Interviewer: The target is an Lrp family DNA-binding transcriptional regulator from Alphaproteobacteria, possibly a single domain of it.

Its sequence is: MTTEAFKIDKINRRILEVLQLDARISNIALADAVHLSPSACLERVKKLEQQGFITRYLGEIAVTKIAPLLESYAEVTLSNHRPEDFKQFHAAVKAEKAIVQCHKVSGRYDYLIRIAVRDMAALSRLTDRLLGAGIGIAKFTTVPIIENPKPFGGYPLEELLDGA

The starting 77-residue minibinder is: SLEELIELMAEYVYYLLKRRGVESEEAKEKTEKAVKELYEKAEKTDAKRIEVPVGLGNIKLILERDGDSVRVAVEIS

Modelled complex:
Amino acid sequence: MTTEAFKIDKINRRILEVLQLDARISNIALADAVHLSPSACLERVKKLEQQGFITRYLGEIAVTKIAPLLESYAEVTLSNHRPEDFKQFHAAVKAEKAIVQCHKVSGRYDYLIRIAVRDMAALSRLTDRLLGAGIGIAKFTTVPIIENPKPFGGYPLEELLDGA
Amino acid sequence: SLEELIELMAEYVYYLLKRRGVESEEAKEKTEKAVKELYEKAEKTDAKRIEVPVGLGNIKLILERDGDSVRVAVEIS
């Protein structure tokens, strides 16, 4: 079964570009930025949300201003590669708030996860919780994040849509 | 710095050892021995990957380098 894709015109692309950087922009300001009436802009935003092109709005928090923060990647290899092995790993990851991101990757390991905890004691506790959970981890390699020189700043929607 | 990275990962190894029932002083000694061995191997060779096992277990302290780039990691297998 195939769902026909809603096509993103240049106005909707511009709306998405603005919103991914400033989700608290007023509708009036957004309408001005994309050269629409407020009512036309609001209708377009509602459709983008209703159709699932905008999945959620997130705020970027300066965590280090308010709390200790230690971030680390972990490269994870499972002992077995059956569908149930992946499913149980995904469930364990979803249950851990300290795992803030998880990607299944191609290469020498199966997953790259990003961990955010307060210190190395907490990292060791998370590590052992995962290793002791009986979820088939064969190898777990921690690689600390020492710098974040380019935080995630949104997707390059013009290039992605136009091939530029 | 490289020294700061190694100290950070050494702290991680220390806590891993303690959680596995190693007494605090012994965990400190094993961790310090592993760090010393890592530095000694790094000085003696241009190898791109240096692994130092810790204690009797499955924990390795790892240094990888490519030109001026350095990665310090801990692997549990």

Where is the site?

Designer: It spans a target helix, around Met120 to Leu131, and a neighbouring strand, around Lys139 to Pro144. The binder's first helix lies across both, while its third strand pairs with the target strand. All structures and outcomes here are computed predictions, not measurements.

Interviewer: In the first round, is binding preserved with E43A?

Designer: Yes, it is predicted to be essentially preserved. Neither glutamate nor alanine at this position in the binder's second helix makes steady contact with the target. The starting design remains the running best.

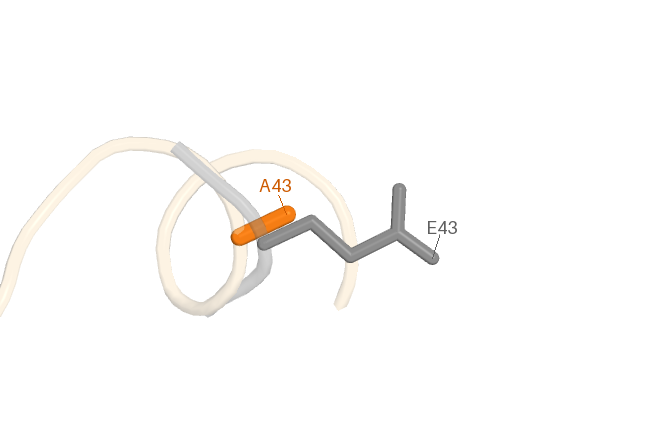
E43A, with no target residue near enough to draw; close-ups show old side chains in gray, new ones in orange and target residues in blue. Throughout, dashed lines are the polar contacts of just the one model drawn; the text follows the consensus of the predictions, so the two can differ.

Interviewer: Does E11L raise, lower or preserve binding?

Designer: It preserves predicted binding. Glutamate and leucine both rest against target Met120 from the first helix, so the extra hydrophobicity apparently adds little. The binder keeps Glu11.

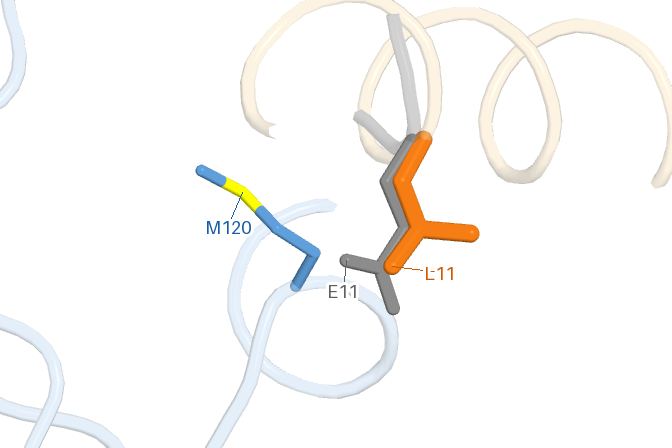
E11L beside target Met120.

Interviewer: Does R19N loosen the binder's hold?

Designer: No, the predicted hold becomes firmer. Arg19, in the binder's first helix, lies against target Ser124, Arg125 and Asp128, forming a salt bridge with Asp128. Asparagine instead hydrogen-bonds to Asp128 and to Ser124's side chain and backbone, while binder Tyr12 gains packing against target Thr127. A short polar group seems to fit better. R19N is carried forward.

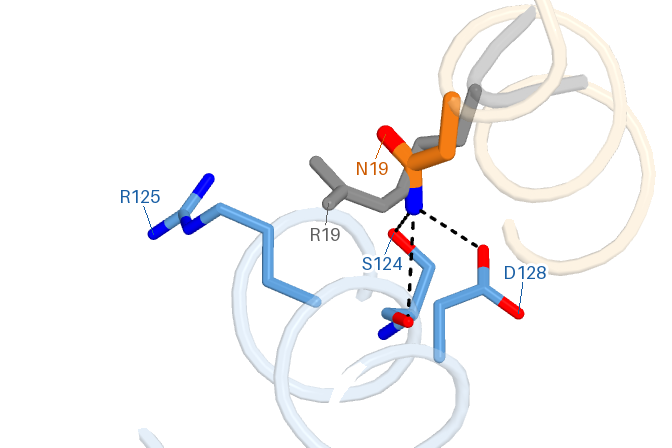
R19N with target Ser124, Arg125 and Asp128.

Interviewer: Should I prioritize L8F?

Designer: No, predicted binding falls. Leu8, in the binder's first helix, touches target Met120, and phenylalanine also reaches target Leu70 and Pro144. Those added contacts don't explain the loss, though the ring may be too bulky. Leu8 stays.

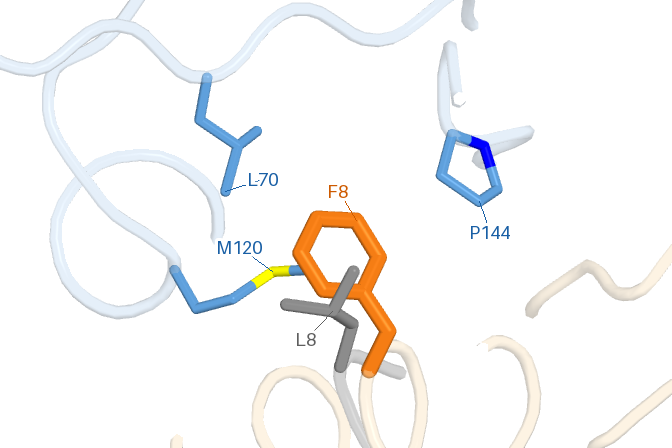
L8F with target Leu70, Met120 and Pro144.

Interviewer: What's the verdict on Y15H?

Designer: Indifferent, with no real change predicted. Either ring on the first helix covers target Met120 and Ala121, which may be all this position needs. The binder retains Tyr15.

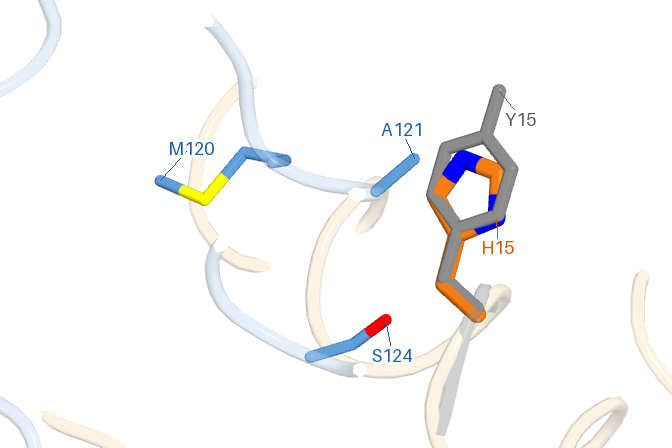
Y15H with target Met120, Ala121 and Ser124.

Interviewer: What is the expected effect of K18L?

Designer: Essentially none is expected. Although this position belongs to the binder's first helix, neither lysine nor leucine steadily engages the target. The substitution is dropped.

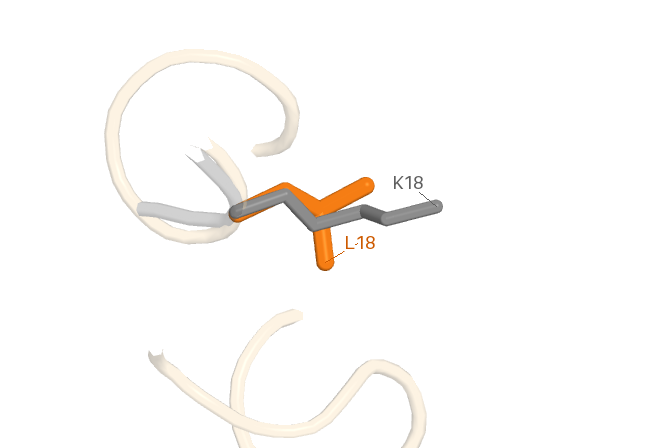
K18L, with no target residue close enough to show.

Interviewer: Is binding preserved with L16H?

Designer: No, predicted binding is greatly reduced. Leu16, in the binder's first helix, sits against target Ser124 and Thr127. Histidine keeps both contacts and adds hydrogen bonds to target Ser124 and Asp128. However, binder Tyr12 loses its packing against Thr127, and binder Asn19 its bond to Ser124's backbone. The polar ring may unsettle its neighbours, and Leu16 stays.

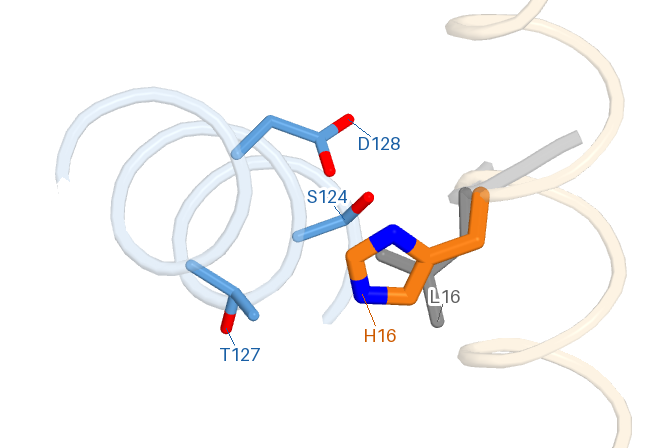
L16H with target Ser124, Thr127 and Asp128.

Interviewer: Does L16A raise, lower or preserve binding?

Designer: It lowers predicted binding sharply. Alanine makes a backbone hydrogen bond to target Ser124 but gives up leucine's packing. Binder Tyr12 and Asn19 lose the same contacts as with histidine, although binder Leu8 gains target Pro144. A methyl group is probably too small here, and it is discarded.

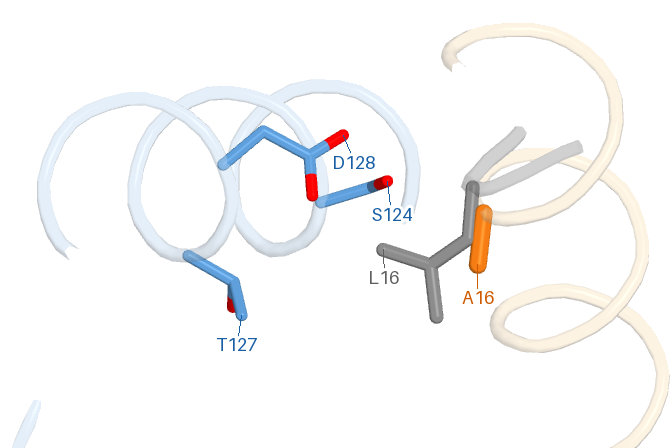
L16A with target Ser124, Thr127 and Asp128.

Interviewer: Does L16E weaken the hold?

Designer: Yes, the modelled hold is reduced. Glutamate trades leucine's packing for a hydrogen bond to target Ser124 and puts negative charge near target Asp128. Binder Arg20 loses its salt bridge to that aspartate, and binder Asn19 its bond to Ser124's backbone. Together, these substitutions suggest a need for nonpolar bulk, which the retained leucine supplies.

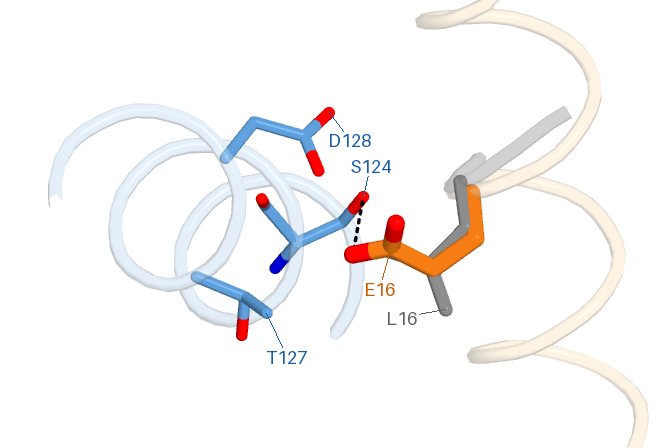
L16E with target Ser124, Thr127 and Asp128.

Interviewer: Should E23K be a priority?

Designer: There's no particular reason, as predicted binding is about unchanged. The charge reversal lies in a binder loop with no lasting target contact before or after. The running best stands.

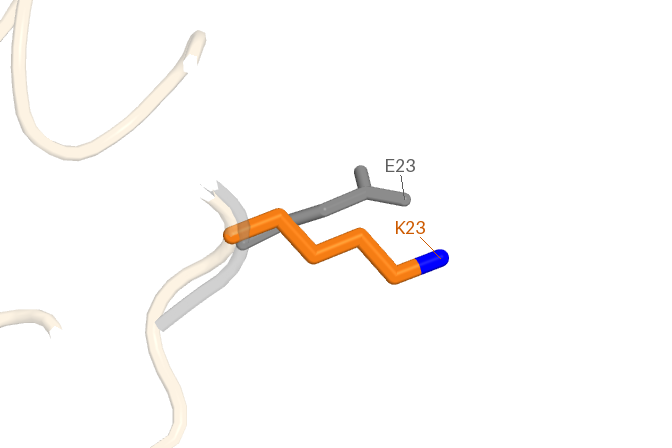
E23K, with no target residue within drawing range.

Interviewer: What's the verdict on M9W?

Designer: Unfavorable, with far weaker predicted binding. Met9 reaches from the binder's first helix to target Thr142 and Pro144. Tryptophan touches those plus target Met120, Leu123 and Val143. Touching more need not mean fitting better, and the rigid ring may crowd a space that suits flexible methionine. Met9 stays.

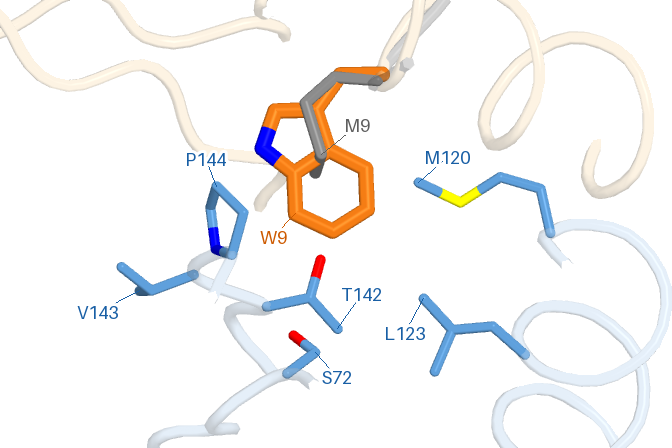
M9W with target Met120, Leu123, Thr142, Val143 and Pro144.

Interviewer: What effect should I expect from V74W?

Designer: It is expected to diminish binding greatly. Val74, in the binder's third strand, shares a backbone-to-backbone hydrogen bond with target Thr142. With tryptophan the binder can't be placed reliably, so its contacts are unknown. The bulk might obstruct strand pairing. Valine is kept.

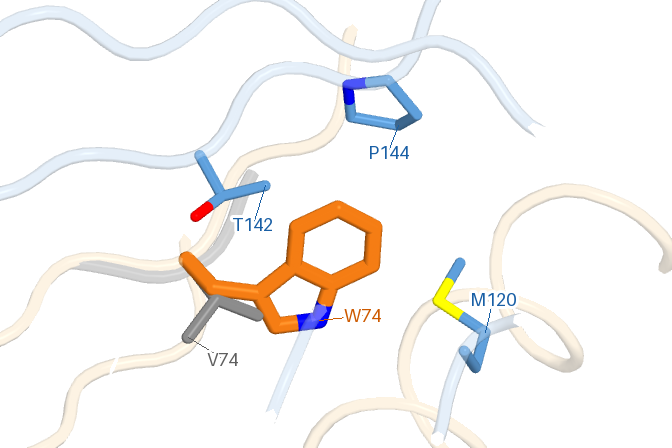
V74W with target Met120, Thr142 and Pro144.

Interviewer: Is binding preserved with Y12I?

Designer: No, it drops steeply in the prediction. Tyr12, in the binder's first helix, nestles among target Met120, Leu123, Ser124, Thr127 and Thr142, hydrogen-bonding to both threonines. Isoleucine touches target Met120, Leu123 and Pro144 and makes a backbone hydrogen bond to Ser124, but misses both threonines. Binder Met9 also loses Thr142, and binder Asn19 a bond to Ser124. Tyrosine, which stays, seems to bridge the target's helix and strand.

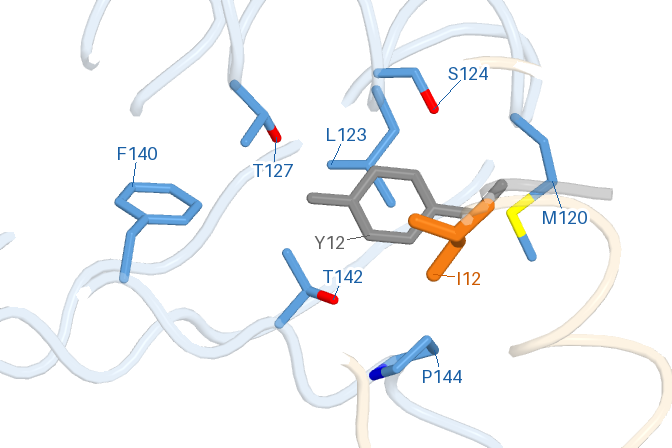
Y12I amid target residues including Met120, Leu123, Ser124, Thr127 and Thr142.

Interviewer: Does M9Q raise, lower or preserve binding?

Designer: It lowers predicted binding. Glutamine still touches target Pro144 but replaces packing against target Thr142 with hydrogen bonds to its side chain and backbone. Binder Tyr12 loses its own bond to Thr142, and binder Glu75 its contact with target Lys139. The amide may compete with tyrosine. Considering tryptophan too, a slender nonpolar side chain seems preferred, and methionine remains.

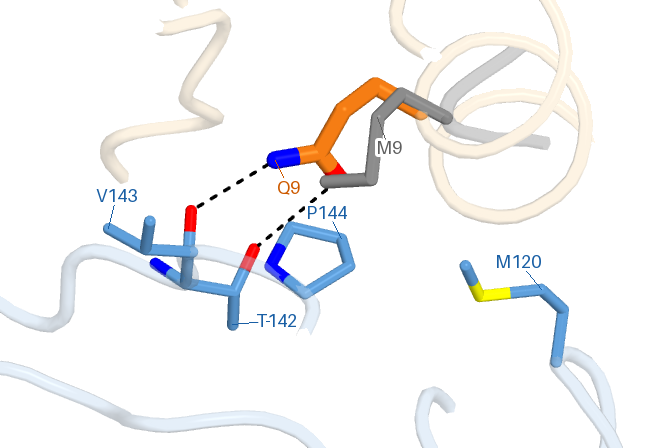
M9Q with target Met120, Thr142, Val143 and Pro144.

Interviewer: Does N19Y reduce the hold?

Designer: Yes, the computed hold is reduced. Tyrosine lies along target Ser124, Arg125 and Asp128 and hydrogen-bonds to Arg125, but asparagine's bonds disappear. Binder Tyr12 gains a backbone hydrogen bond to Ser124, while binder Tyr15 loses target Met120. Like arginine, tyrosine may be too long to bond as asparagine does. The binder keeps Asn19.

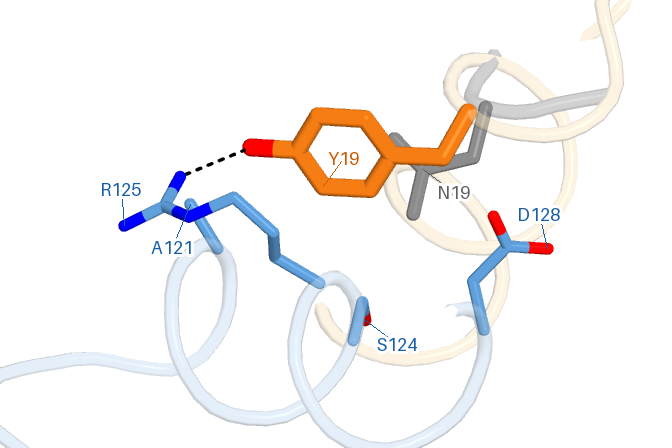
N19Y with target Ala121, Ser124, Arg125 and Asp128.

Interviewer: Should I prioritize V72I?

Designer: Not particularly, since predicted binding hardly changes. On the binder's third strand, valine only grazes target Pro144, and isoleucine merely brushes target Thr142, Val143 and Pro144. Such light contact probably matters little, and valine stays.

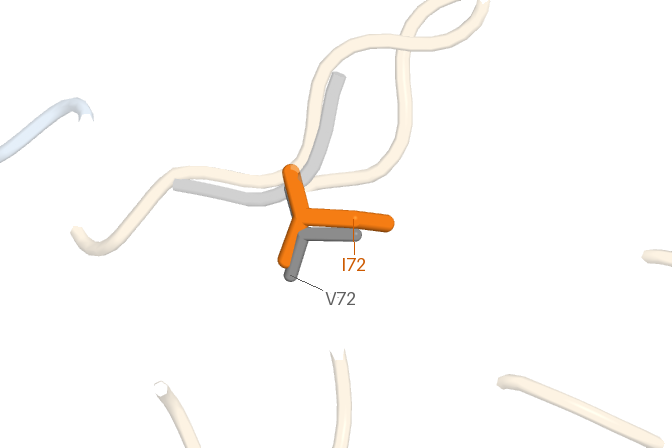
V72I, with no target residue close enough to be drawn.

Interviewer: What's the verdict on L5A?

Designer: Favorable, with stronger predicted binding. Leu5, early in the binder's first helix, presses against target Pro144. Alanine only skims Pro144 and target Ile146, while binder Leu8 now settles against Pro144. Trimming the side chain may let the helix seat better. L5A joins the running best.

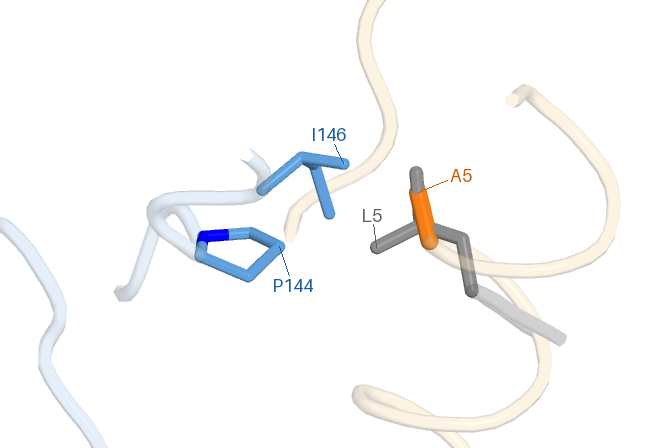
L5A with target Pro144 and Ile146.

Interviewer: On that background, what is the expected effect of Y15H?

Designer: It is expected to have no real effect. Histidine again matches tyrosine's contacts with target Met120 and Ala121, and the binder keeps Tyr15.

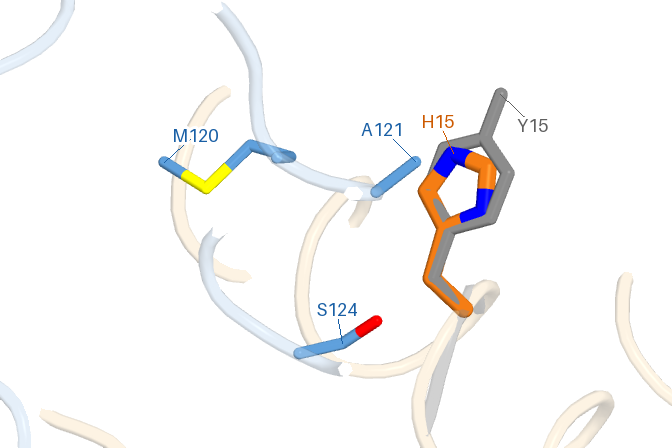
Y15H beside target Met120, Ala121 and Ser124.

Interviewer: Which design comes out best overall?

Designer: The one carrying R19N and L5A. It is predicted to bind better than the start, with a confidently modelled interface.

Its sequence is: SLEEAIELMAEYVYYLLKNRGVESEEAKEKTEKAVKELYEKAEKTDAKRIEVPVGLGNIKLILERDGDSVRVAVEIS

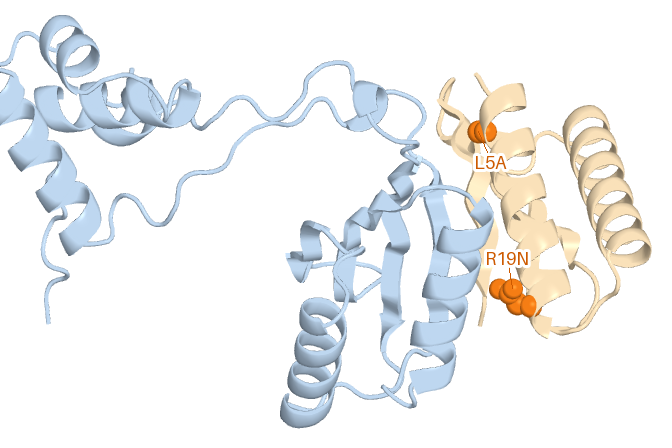
The final complex, with the target pale blue, the binder pale orange and the L5A and R19N side chains as orange spheres.

Interviewer: What does this target want from a binder?

Designer: The predictions favor a closely fitted first helix on the binder. Tyr12 supplies a ring and hydroxyl between target Thr127 and Thr142. Leu16 supplies medium nonpolar bulk against target Ser124 and Thr127, and Met9 a flexible nonpolar chain against target Thr142 and Pro144. Near that proline, they favor leucine at binder position 8 and a small residue at 5. Near target Asp128, they favor a short amide at binder position 19.

Binder Val74 and Ile76 pair through their backbones with target Thr142 and Phe140, while binder Arg20 and Arg71 form salt bridges with target Asp128 and Glu75, though of those four binder positions only 74 is varied. Binder positions 11, 15, 18, 23, 43 and 72 tolerate the substitutions tried without gaining.

The predictions argue against large aromatics at binder positions 8, 9, 19 and 74, polar replacements at 9 and 16, and smaller side chains at 12 and 16. Extra contacts alone are a poor guide, especially when neighbouring residues lose theirs.